Antibody Fv variants against a KTSC domain-containing protein

The target is a KTSC domain-containing protein: MQTLEINSRNISHVLYQHLLLTVVLRTGERFIYKLIEASTFKDFIDSADRDKFYRSHIEANKKFKRIQLFV

The starting Fv, numbered sequentially along each chain (prefixes H: for heavy and L: for light, none for the target), is: VH: EVQLVQSGAEVKKPGSSVKVSCKASGGTFSKALISWVRQAPGQGLEWMGVIFVFNGDTDYAQKFQGRVTITADESTSTAYMELSSLRSEDTAVYYCARLGTDFDPRPYTYWGQGTLVTVSS VL: NFMLTQPHSVSESPGKTVTISCTRSSGNIRYYPVQWYQQRPGSAPTTVIYRGNQRASGVPDRFSGSIDSSSNSASLTISGLKTEDEADYYCQSLGDGGVYLVFGGGTKLTVL

All structures and effects on binding here are computed predictions, not measurements.

The first variant changes the starting Fv from D to Q at position H:59 and from G to P at position H:100, and the pair is a large predicted gain for binding. In CDR-H3, H:P100 keeps the glycine's backbone hydrogen bond with F70 and adds nonpolar contact with F70 and V71. H:Q59, like the aspartate, only grazes the target. Elsewhere, L:V99 meets L69 and H:L99 leaves V71. The proline seems the likelier contributor, but neither mutation is tested alone. This variant becomes the template, the best design so far.

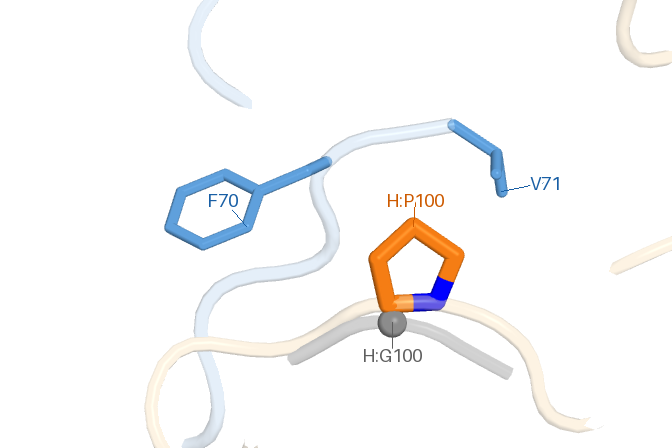
G to P at position H:100 beside F70 and V71, with the old residue gray, the new one orange and target residues blue. These views use one predicted model apiece and draw its polar contacts as dashes; the discussion ignores those that don't recur across predictions.

Calculations indicate that G to P at position L:98 favors complex formation. The glycine in CDR-L3 only brushes L15 and R30 of the target, whereas proline rests against L20. H:F54 gives up L20, and H:N55 reaches K34. The ring plausibly helps by covering a hydrophobic side chain and stiffening the loop. The mutation joins the template.

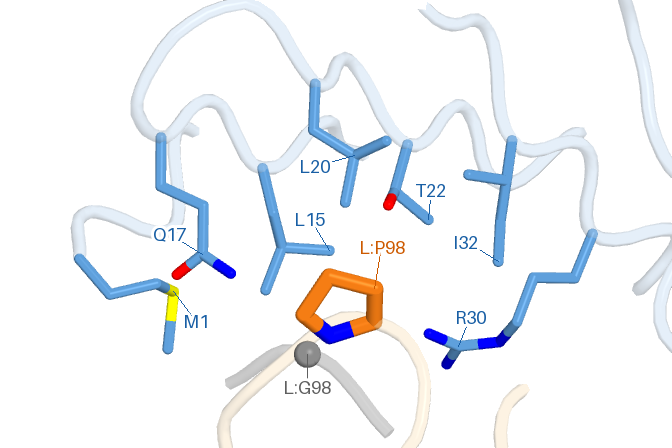
G to P at position L:98, with target residues including L15, L20 and R30.

Bearing D to E at position H:102, the binder is predicted to bind with about the same strength. Both residues hydrogen-bond to the backbone of Q68. The longer glutamate adds a salt bridge to R66 but loses contact with F70, and the two effects may cancel. The template keeps H:D102.

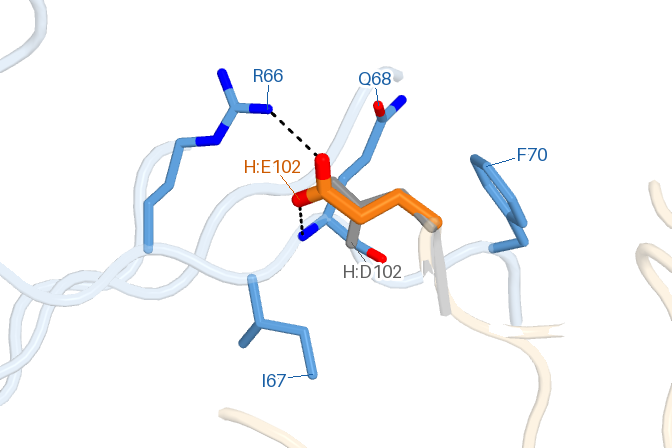
D to E at position H:102, with R66, I67, Q68 and F70.

L to E at position L:94 is a large predicted loss for binding. The leucine in CDR-L3 lies against the target's R30 and V71. With glutamate, the complex cannot be modelled reliably, so there are no new contacts to compare. Burying a charge beside V71 is a plausible cost, even with an arginine nearby. The leucine stays.

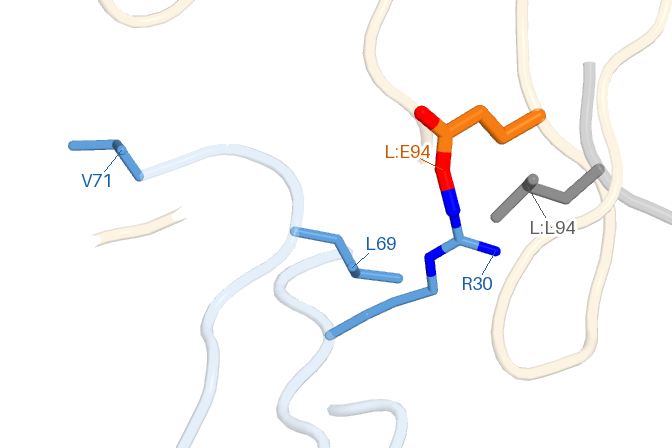
L to E at position L:94, with target residues R30, L69 and V71.

In the calculations, D to P at position H:57 is roughly neutral toward complex formation. This CDR-H2 position trades a salt bridge with K34 for nonpolar contact with L20, while the backbone of H:F54 picks up a hydrogen bond to K34. The exchange appears even, and the template is unchanged.

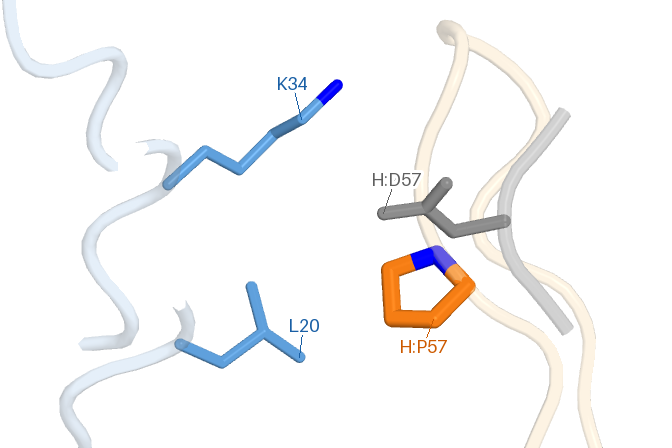
D to P at position H:57, with L20 and K34.

With V to M at position L:99, the binder is expected to bind less strongly. Valine sits against L69, but methionine contacts I32 instead, and H:F52 loses its hold on that residue. The longer side chain seems to displace a useful neighbor while abandoning its own partner. The template retains valine.

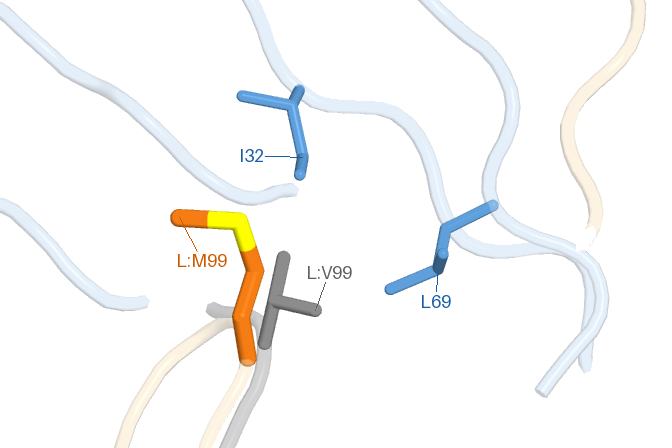
V to M at position L:99, with I32 and L69.

T to V at position H:109 is essentially binding-neutral in the model. The two side chains are similar in shape, and both only skim V71 from CDR-H3. Swapping a hydroxyl for a methyl probably matters little this far out, and the mutation is not carried forward.

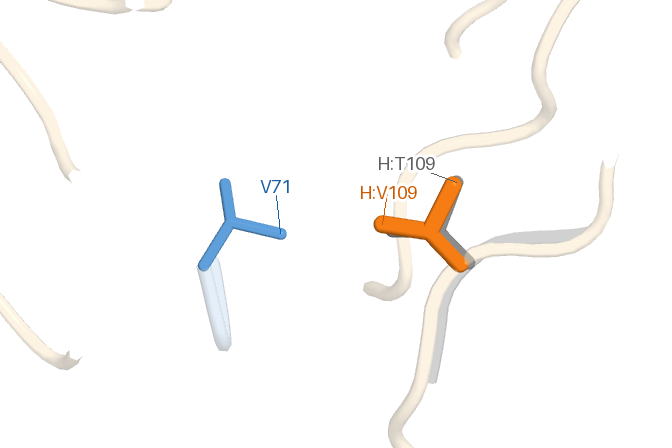
T to V at position H:109, with V71.

The next variant combines P to R at position H:107 with Y to R at position L:32, and calculations find it about neutral toward complex formation. H:R107 leans on F70, which the proline only grazes. L:R32 replaces the tyrosine's faint contacts with target H13 and R30 by a salt bridge to E5. Hydrogen bonds form from L:R51 to the F70 backbone and from L:D96 to T3, while the one from L:R30 to the R26 backbone disappears. Exposed polar contacts may earn little in competition with water, or the mutations may offset each other. Neither is kept.

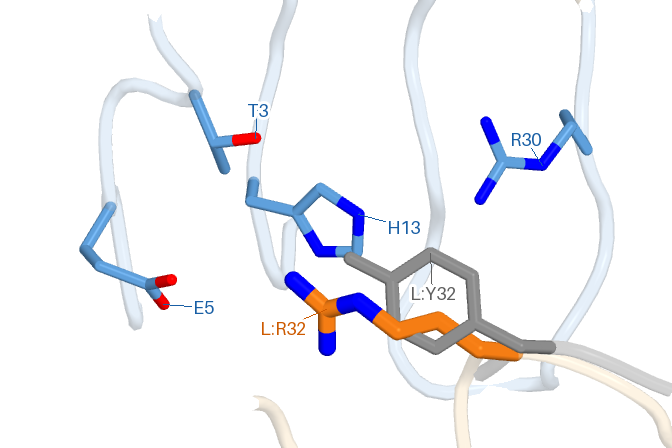
Y to R at position L:32, with target residues T3, E5, H13 and R30.

Carrying R to Y at position L:51 and P to A at position L:98, the binder is predicted to bind far less strongly. In CDR-L2, tyrosine makes fuller contact with F70 than arginine does, but L:A98 loses L20 and only brushes its surroundings, and L:V99 leaves L69. New contacts of H:L99 with V71, H:P107 with F70 and the L:Y31 backbone with target R30 do not compensate. The earlier benefit of L:P98 suggests that its removal is part of the cost, though the tyrosine may share the blame. The template stands.

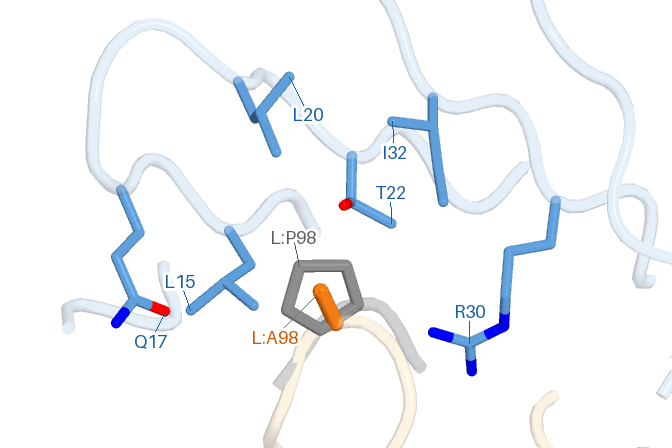
P to A at position L:98, with target residues including L15, L20, T22 and R30.

Y to S at position L:31 is a computed loss for binding. This CDR-L1 tyrosine spreads over S12, H13, V24 and R26, whereas serine scarcely reaches S12, V24 and G28. L:Y32 settles against H13, but L:R30 loses its bond to R26 and L:P33 leaves V71. Serine is probably too small to cover the patch or support the loop, and the tyrosine stays.

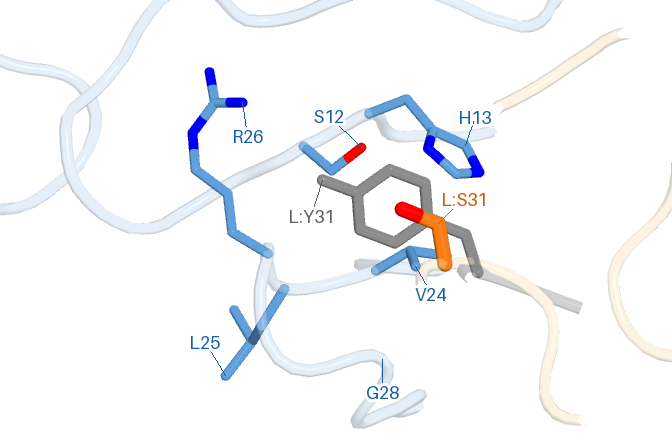
Y to S at position L:31, with target residues including S12, H13, V24 and R26.

Calculations suggest that D to L at position L:96 has little effect on complex formation. Neither residue makes a lasting contact with the target, so the added hydrophobic surface apparently has nothing to cover. The template keeps aspartate.

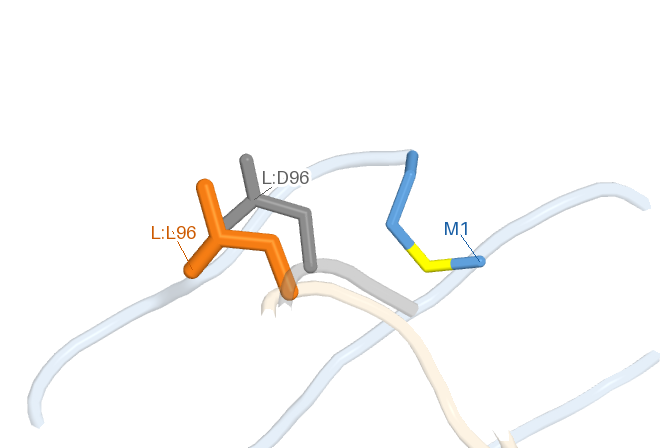
D to L at position L:96, with M1.

With D to M at position L:96, predicted binding strength is about unchanged. Methionine just reaches M1 and T3, where aspartate has no stable partner, and the bond from L:R30 to R26 is lost. Together with the leucine variant, this suggests a tolerant position at the rim. The mutation is not adopted.

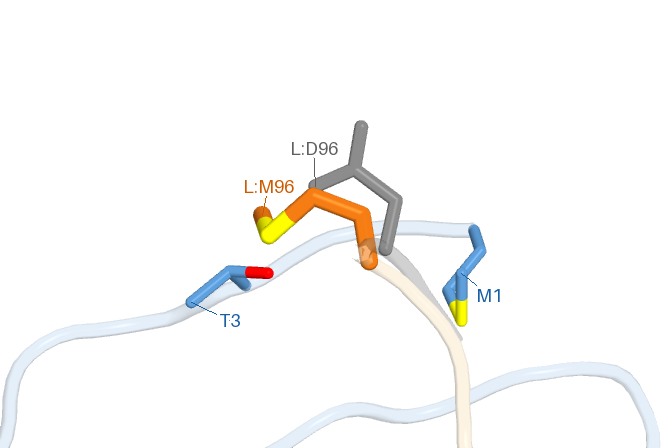
D to M at position L:96, with M1 and T3.

Y to I at position L:32 is a modelled loss for binding. The tyrosine's light contacts with target H13 and R30 vanish, L:Y31 loses V24, and L:R30 loses its bond to R26, although H:L99 regains V71. That bond also disappears in neutral variants, so it is unlikely to explain the result alone. Since arginine is tolerated here in a double mutant, the trouble may be that a beta-branched residue disturbs CDR-L1. The template keeps tyrosine.

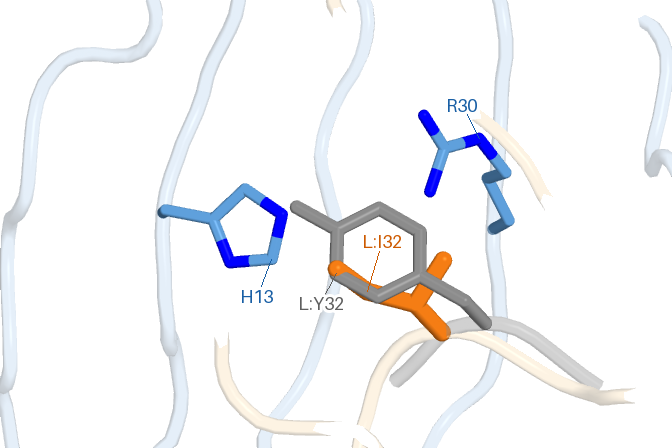
Y to I at position L:32, with target residues H13 and R30.

Calculations indicate that F to W at position H:54, together with T to F at position H:101, strongly disfavors complex formation. Both positions keep their partners, K34 and I67 for H:54 and I67 for H:101. H:N55 loses K34 and H:D102 loses F70, while H:L99 gains V71 and the L:Y31 backbone bonds to target R30. Two enlarged side chains may crowd the space around I67, but their separate effects are unknown. Neither enters the template.

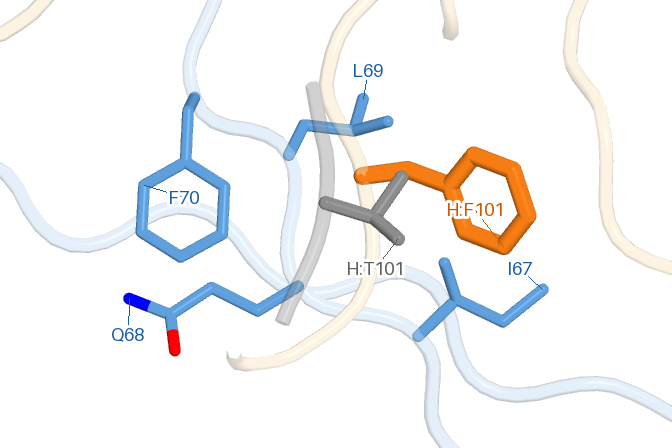
T to F at position H:101, with I67, Q68, L69 and F70.

Bearing N to D at position H:55, the binder is predicted to bind more strongly. Asparagine simply lies against K34, while the similarly sized aspartate forms a salt bridge with it. H:D57 keeps its own bridge to that lysine, so the benefit likely comes from adding complementary charge without adding bulk. This variant becomes the template.

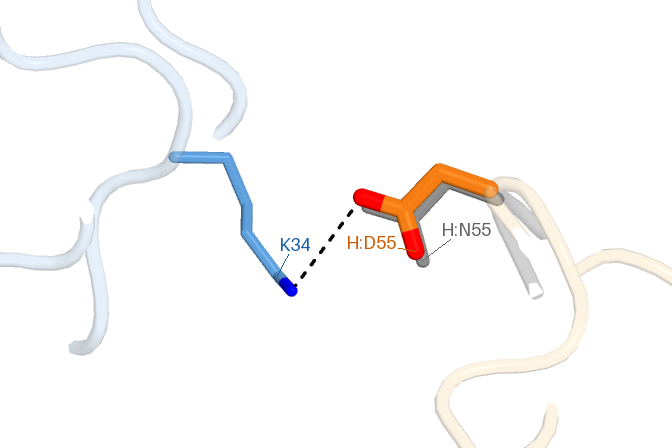
N to D at position H:55, with K34.

The best design overall carries H:Q59, H:P100, L:P98 and H:D55. It is predicted to bind far better than the starting Fv, and its interface is modelled with confidence.

Its sequence is: VH: EVQLVQSGAEVKKPGSSVKVSCKASGGTFSKALISWVRQAPGQGLEWMGVIFVFDGDTQYAQKFQGRVTITADESTSTAYMELSSLRSEDTAVYYCARLPTDFDPRPYTYWGQGTLVTVSS VL: NFMLTQPHSVSESPGKTVTISCTRSSGNIRYYPVQWYQQRPGSAPTTVIYRGNQRASGVPDRFSGSIDSSSNSASLTISGLKTEDEADYYCQSLGDGPVYLVFGGGTKLTVL

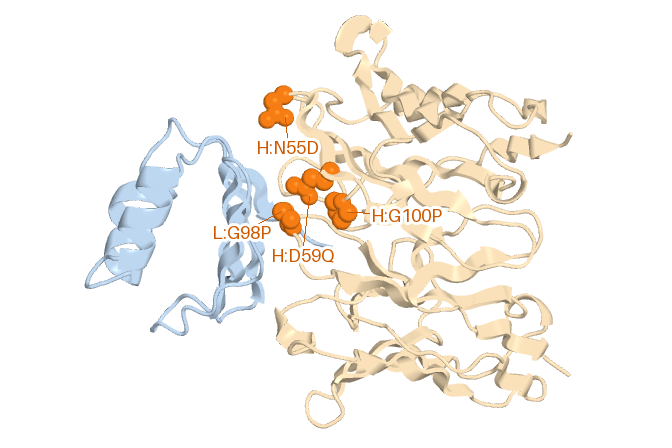
The whole final complex, with the target pale blue, the binder pale orange and side chains that differ from the start as orange spheres.

The predictions favor a binder that holds the target's I67 to V71 stretch through backbone hydrogen bonds from H:100 and H:102, surrounded by compact nonpolar side chains: leucine at L:94, valine at L:99 and proline at H:100, the last tested only alongside H:Q59. They also favor proline at L:98 against L20, tyrosine at L:31 over the patch from S12 to R26, and aspartate at H:55 facing K34.

They disfavor glutamate at L:94, methionine at L:99, serine at L:31 and isoleucine at L:32, as well as enlarging H:54 and H:101 together or pairing L:Y51 with L:A98. An extra salt bridge is not reliably a predicted gain, and added hydrophobicity at the peripheral positions H:109 and L:96 makes little difference.